# Fitting a minibinder to a DUF2796 domain

The starting design is a 67-residue helical minibinder, rich in glutamate and arginine, with no reliably predicted position on its target, a DUF2796 domain-containing protein from Sphaerotilaceae.

Target sequence: MTGAAHAHGDKHEHGVVHLDVAIEGDTLAIQLESPLDSVLGFERQPRTPAERQSVDRMLATLRGGAVLFTPDARGQCRFEDAQLESGLIPTSSTDSVPPKSEHLDVDVAYRFRCTAPAALTTLSHQLFALFPRIQRIDAQVATPKGQSRQVLQRPAAALSLGG

Starting binder: EEEEEEEEEEERRLRRLLYRFRGSVVAGRIVDMILERAEDRDGEERYRIYRYLVRFLRFFREEEERR

Co-folded model of the target and the binder:
Amino acid sequence: MTGAAHAHGDKHEHGVVHLDVAIEGDTLAIQLESPLDSVLGFERQPRTPAERQSVDRMLATLRGGAVLFTPDARGQCRFEDAQLESGLIPTSSTDSVPPKSEHLDVDVAYRFRCTAPAALTTLSHQLFALFPRIQRIDAQVATPKGQSRQVLQRPAAALSLGG
Amino acid sequence: EEEEEEEEEEERRLRRLLYRFRGSVVAGRIVDMILERAEDRDGEERYRIYRYLVRFLRFFREEEERR
């Protein structure tokens, strides 16, 4: 048991979600990376109908970007798109993708279009409310105004975008 | 063998995207934040992070220009 050679092995920490948030032009982009345990409670393929329902509900909740994230109303943003990637989502039907690794995470990219992005100072979220297992959010924000790192502990519901 | 070739292709795609964003300060910040995490990861995780970066940057320009 000598895995201590890595800097800390916290790249896959249960209860922790990573957010990358960026504003450029009229686009607000949010990228979410989470262990499956943090949003689902298990890290394998579902084995029962109940587990399959849990996966479907988790994915449906993650696709709902306008429910999960509420940009500052002064930015006048509209949710446009969410793109999910996880080992629990079948890839394209014709892809003969070999199992290259165990994907124990889910990644979601969200796009909002804003007519007044310079007015954005906060981003509210529902991650703690909708996923009880999430305890901490490690966030990085990049905007024309600068770059910051923020750690949100449950139940903090807002992230600063600067300003 | 084939994994290394895929990683090289993703790196080339990333370089082409970065060139498109060469005048963007925010794109540079995004690249710095994400690639710094990739340097501490093994090859499989690094490949995943490159896909993540490509997807993230594309939200800002590329698909809007096509249609």

All structures and outcomes here are computed, not measured. Each trial changes the running best, which is replaced only when a variant improves on it. Target residues are always identified as such; the others belong to the binder.

## Helices 2 and 3 and the tail

With E39R/E64K, is the binder predicted to become less sticky toward the target? No, it is about equally sticky. Both substitutions turn a negative charge positive, but neither R39 in helix 2 nor K64 in the tail finds a consistent partner. The starting design remains the running best.

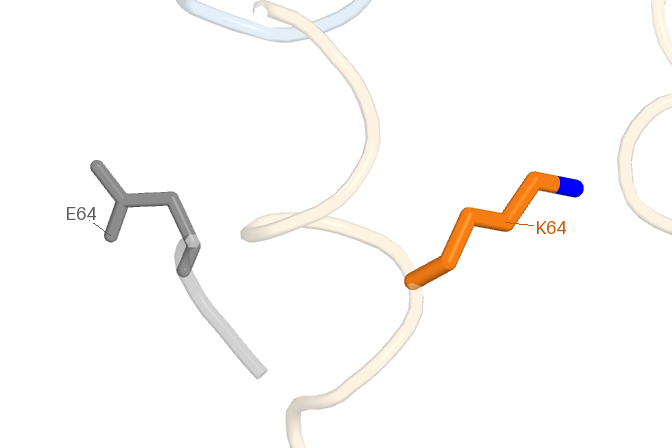
E64K, with the old binder laid onto the new pose, the old side chain gray and the new one orange; target residues, blue in close-ups, are too distant to be drawn here. These views use one predicted model apiece and draw its polar contacts as dashes; some don't hold up in repeat predictions, and the text doesn't count them.

Would L35A/Y52N leave the binder binding any differently? Yes, far more strongly in the prediction. The binder now has a defined position, with N52 in helix 3 hydrogen-bonding to target D107, while A35 in helix 2 makes no lasting contact. A small amide may suit this acidic spot better than a bulky ring, although trimming L35 could also help the helices settle. Both substitutions carry forward.

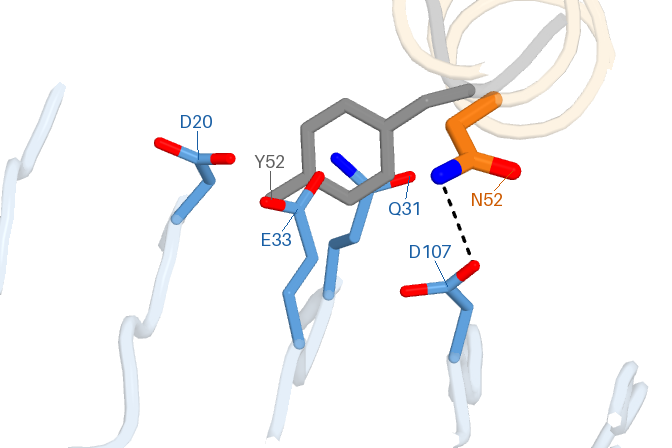
Y52N beside target D20, Q31, E33 and D107.

Is R29K/F56W predicted to be affinity-enhancing, affinity-reducing or neutral? Strongly affinity-reducing. In the running best, R29 in helix 2 hydrogen-bonds to the backbone of target T143, and F56 in helix 3 lies across target D20, A22, A29, I30 and Q31. The variant cannot be placed reliably. Tryptophan may be too large for that patch, and lysine may not reproduce arginine's hydrogen bond.

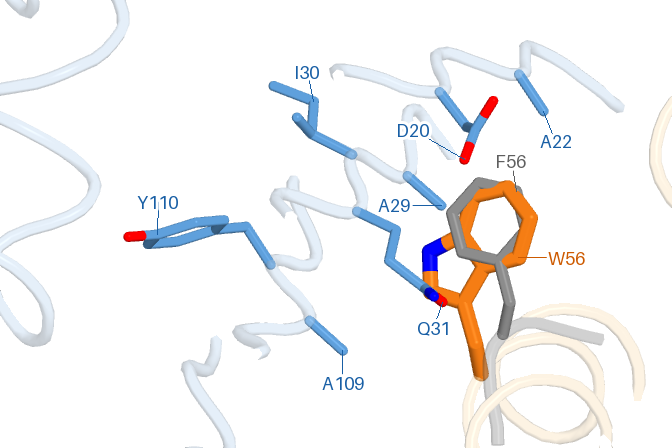
F56W with target D20, A22, A29, I30 and Q31.

If you tried R37N/N52H, what outcome for binding would you anticipate? A large predicted decline. R37 in helix 2 ordinarily forms salt bridges with target D20 and E33 and hydrogen bonds with target H18 and Q140, while N52 bonds to target D107. With both changed, no dependable arrangement emerges. Asparagine lacks arginine's reach and charge, and histidine returns a ring to position 52; either could be responsible.

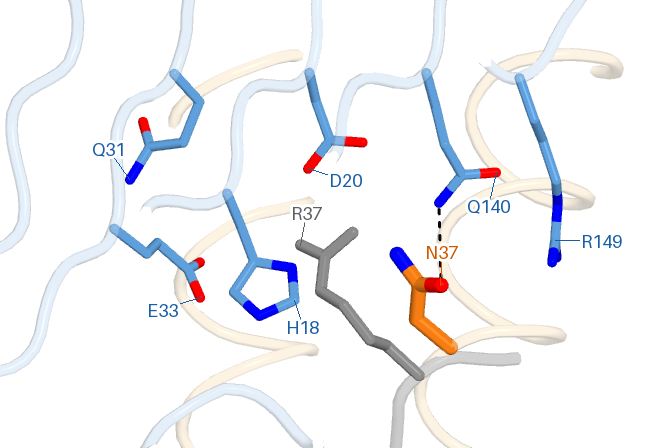
R37N near target H18, D20, E33 and Q140.

## Facing the target's strands

Does N52F/E62R make the modelled binder less sticky? Yes, far less. Phenylalanine cannot supply the hydrogen bond to target D107, and the tail loses the negative charge that pairs E62 with target R111. The binder's position becomes uncertain, as it is with tyrosine or histidine at 52. Rings may fit poorly there, though no comparison isolates that position.

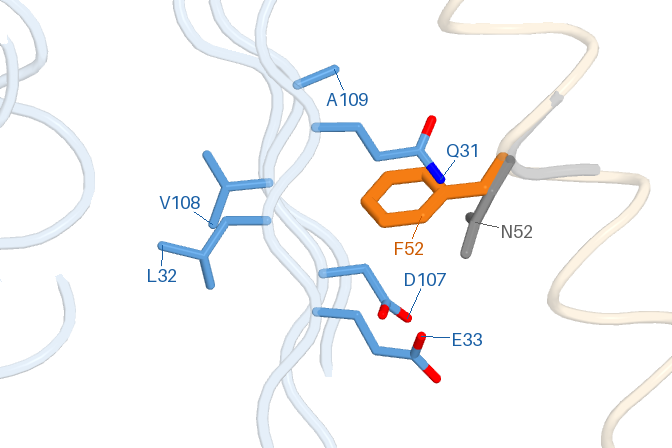
N52F among target Q31, E33, D107 and A109.

Would F56Y/E62D change predicted binding? Yes, it becomes far weaker. These modest substitutions add a hydroxyl to the ring over target A22 and A29 and shorten the acid that reaches target R111, yet the complex loses its defined arrangement. Burying a hydroxyl against alanines may be costly, and aspartate may fall short of its partner.

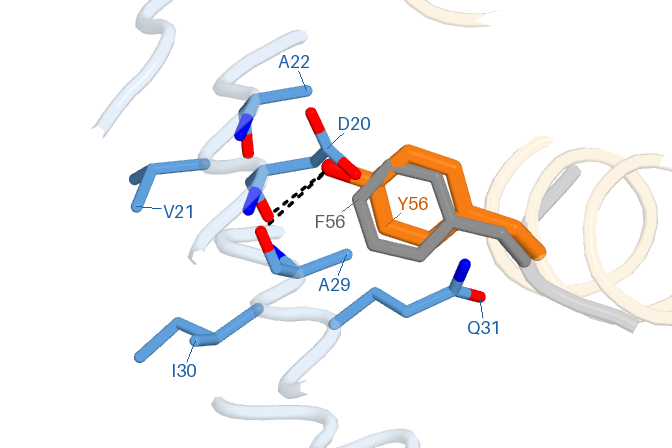
F56Y with target D20, V21, A22, A29, I30 and Q31.

How would you classify the effect of F59R/F60T on affinity? It is computed to be strongly affinity-reducing. In helix 3, F59 covers target A29, Q83, A109, Y110 and R111, and F60 covers target A22, E24, T27 and A29. Without the two rings, the binder finds no convincing placement, plausibly because too little nonpolar surface remains to cover the target's alanines.

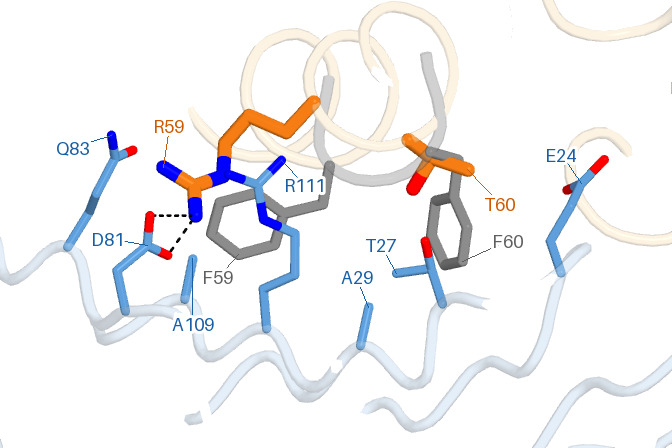
F59R/F60T near target E24, T27, A29, Q83, A109 and R111.

What would you anticipate from M33Q/E62W? A decline in predicted binding. M33 in helix 2 touches target Q140, V141, A142 and Q147, whereas Q33 keeps only the two glutamines. W62 exchanges the salt bridge with target R111 for a hydrogen bond to target E24, and R37 loses its hydrogen bonds to target H18 and Q140. The new contacts apparently fail to repay the lost nonpolar packing and charge pairing.

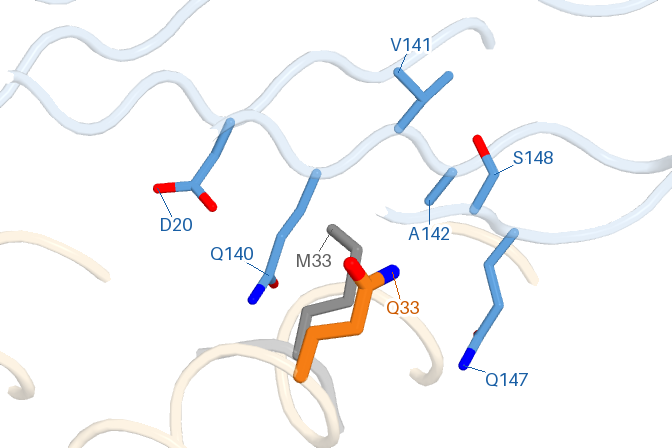
M33Q beside target Q140, V141, A142 and Q147.

With R37K/R61F, is the binder expected to become less sticky? Yes, less sticky. K37 keeps the salt bridge with target D20 but loses target H18, E33 and Q140. In the tail, F61 rests against target E24, where R61 makes a salt bridge. Since both replacements of R37 accompany declines, its branched, charged tip may matter for engaging several partners at once.

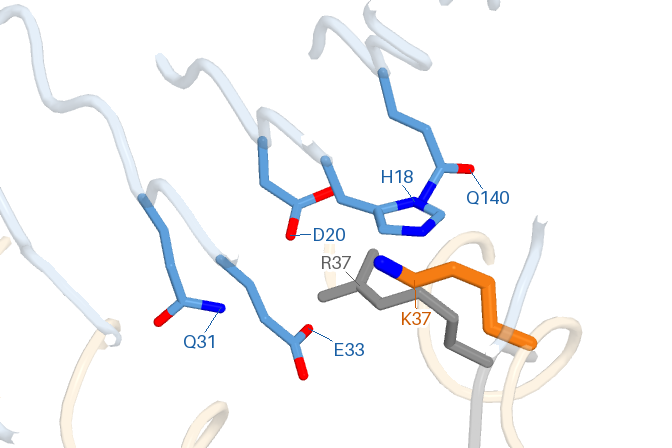
R37K near target H18, D20, E33 and Q140.

Would F59M/R61L bind any differently from the running best? Yes, it is predicted to bind far more strongly. M59 retains the contacts of F59 except target Y110, L61 gives up the salt bridge with target E24 without finding another partner, and F56 adds target V21. These contacts do not readily explain so large a gain, though flexible methionine may let helix 3 sit more comfortably. This variant becomes the running best.

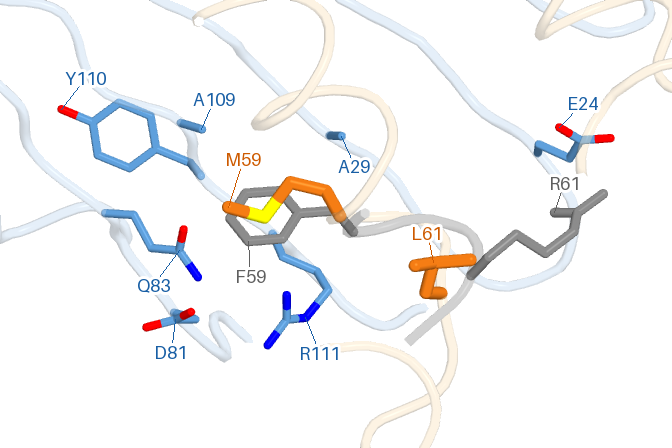
F59M/R61L with target E24, A29, Q83, A109, Y110 and R111.

Does R55I/F56I enhance affinity, reduce it or leave it alone? It reduces predicted affinity. I55 in helix 3 touches target Q83 and E85 but cannot keep arginine's salt bridge with the latter. I56 reaches only target A29 and Q31, giving up target D20, V21, A22 and I30. A short, branched side chain seems unable to span the strands as the flat ring does.

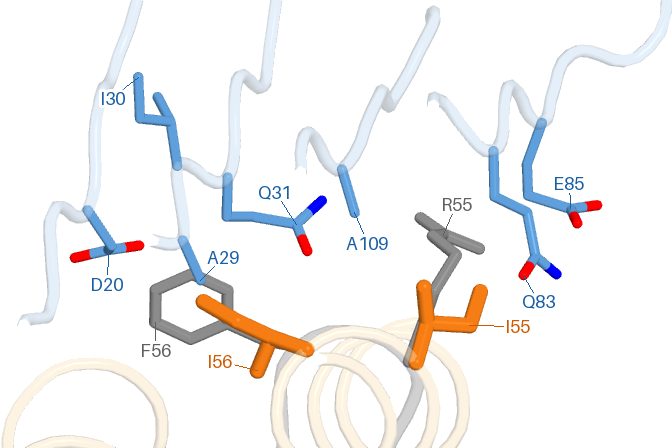
R55I/F56I among target D20, A29, Q31, Q83 and E85.

If you tried A27L/M59Q, what would you expect? An improvement in predicted binding. In helix 2, L27 settles against target E24, which alanine only grazes. Q59 stays on target A29, A109 and R111 and adds a hydrogen bond to that arginine. Binder I30 also shifts from target A22 toward target Q140 and A142. Leucine's reach, glutamine's amide or both may help, and both substitutions carry forward.

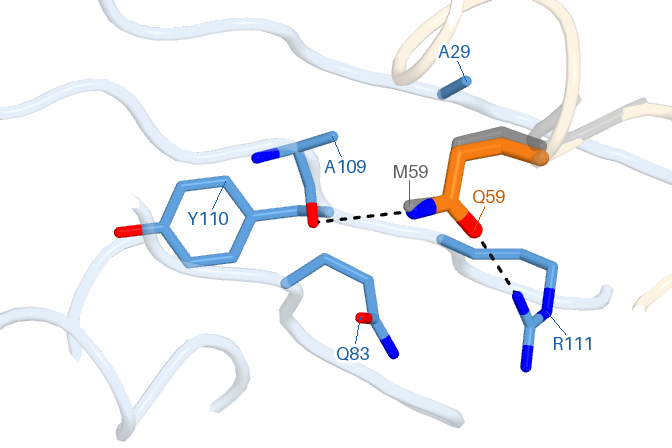
M59Q beside target A29, Q83, A109, Y110 and R111.

## Around target D20 and Q140

Does L27A/M33W make the binder less sticky in the prediction? Yes, much less. A27 again hardly reaches target E24. W33 spreads over target D20, Q140, V141 and A142 and hydrogen-bonds to that glutamine, but binder I30 loses target Q140 and A142. The large ring may gain contacts at its neighbour's expense, although removing leucine could also account for the decline.

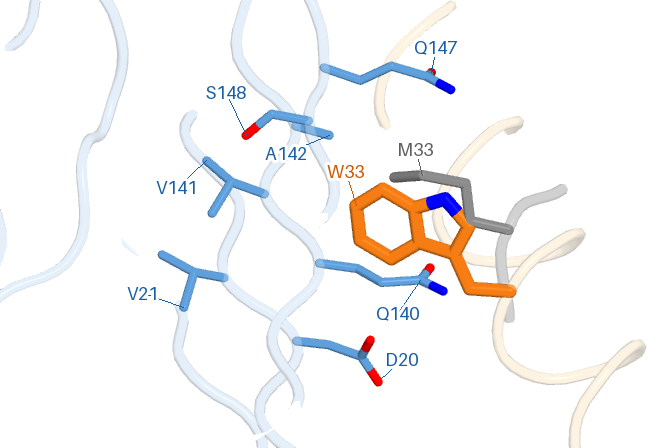
M33W with target D20, Q140, V141, A142 and Q147.

Would I30F/F56V alter the modelled binding? Yes, it is far weaker. F30 in helix 2 keeps target D20 and A142 and trades target Q140 for target V21 and A22. V56 retains only target Q31 from phenylalanine's broad footprint. A ring on helix 2 apparently cannot replace the one on helix 3, and it may carry a cost of its own.

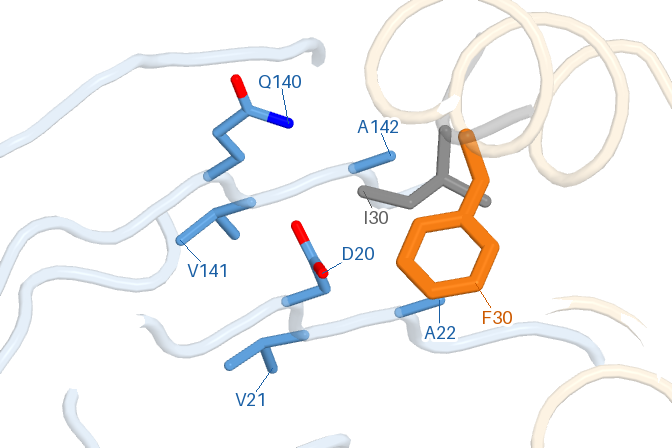
I30F near target D20, V21, A22, Q140 and A142.

## Around target E85 and D107

Would you class I34Y/R55W as affinity-enhancing, affinity-reducing or neutral? The prediction is affinity-reducing. Y34 in helix 2 adds a hydrogen bond to target D20, which I34 simply touches, and W55 lies across target Q83, L84, E85, D107 and A109. However, the salt bridges from R55 to target E85 and from R37 to target E33 disappear. The added bulk may disturb charge pairing on this acidic surface.

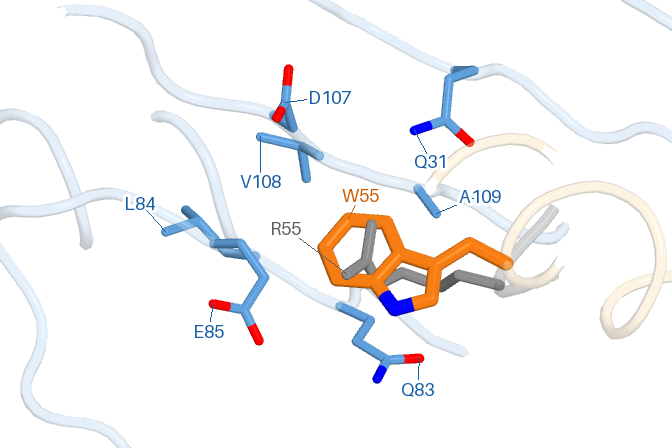
R55W among target Q83, L84, E85, D107 and A109.

What outcome would you anticipate for R41Y/R55F? Essentially no change in predicted binding. Y41, in the loop before helix 3, touches target K11 as arginine does. F55 rests on target Q83 and E85 without a salt bridge, while R51 switches its own from target E85 to target D107. A charge at 55 therefore seems dispensable in this combination. The running best stays as it is.

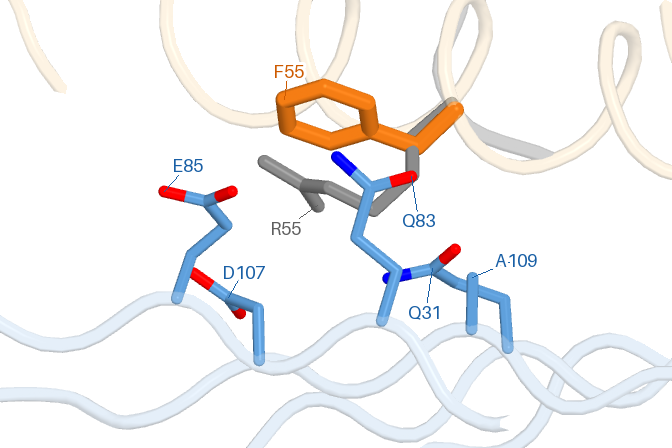
R55F beside target Q31, Q83, E85, D107 and A109.

With E45Y/R48L, does predicted stickiness fall? Yes, it falls. Early in helix 3, E45 touches target K11, and R48 forms salt bridges with target D105 and D107. Their replacements meet target P99 instead, Y45 only faintly, and N52 loses its hydrogen bond to target D107. Leucine cannot pair with the acids, which may loosen the surrounding polar network. Neither substitution is kept.

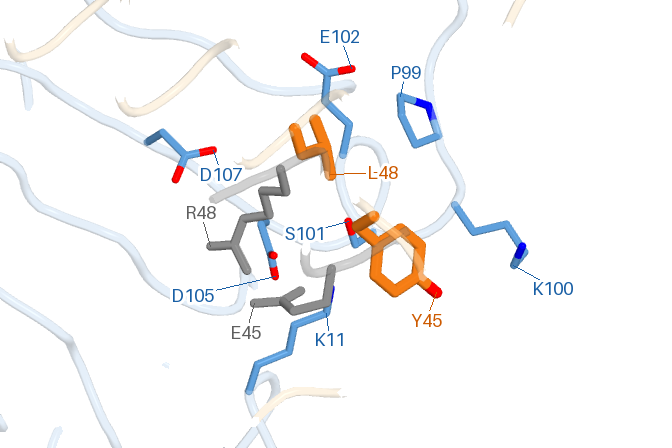
E45Y/R48L with target K11, P99, D105 and D107.

## The whole interface

The best design overall combines L35A/Y52N, F59M/R61L and A27L/M59Q, leaving glutamine at 59. It has a confidently modelled interface and is predicted to bind far better than the starting design.

Final binder: EEEEEEEEEEERRLRRLLYRFRGSVVLGRIVDMIAERAEDRDGEERYRIYRNLVRFLRQFLEEEERR

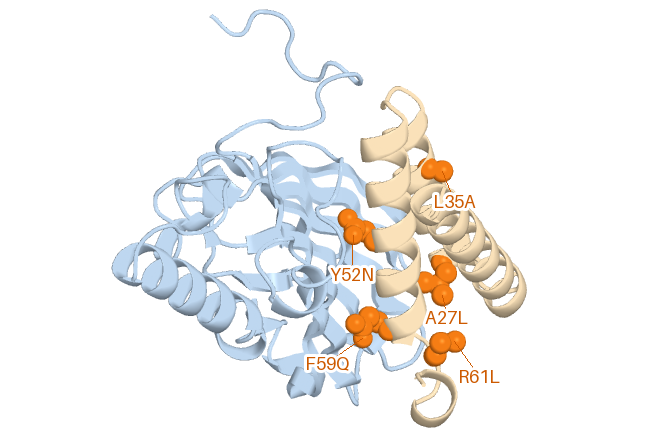
The final complex, with the target pale blue, the binder pale orange and side chains that differ from the start as orange spheres.

The predictions favor two helices laid across the target's strands, with a nonpolar centre and polar partners around it. Because the substitutions come in pairs, preferences at single positions remain inferences.

At the centre, they favor F56 and F60 over target A22 and A29. Every variant that makes position 56 larger, smaller or more polar fares worse. Helix 2 does best with medium-sized nonpolar side chains: L27 against target E24, and I30, M33 and I34 around target D20 and Q140.

Around that centre, they favor R37 for target H18, D20 and E33, R48 for target D105 and D107, and the small amide N52 for target E33 and D107. Position 59 suits a flexible, uncharged side chain, with glutamine able to hydrogen-bond to target R111. Positions 41 and 55 tolerate tyrosine and phenylalanine together, and position 61 needs no salt bridge.

The predictions argue against rings at 52, shorter side chains at 37, removing the charge at 48 and crowding helix 2 with aromatics. Every replacement of E62 also accompanies a decline, although that residue makes no target contact in the final model.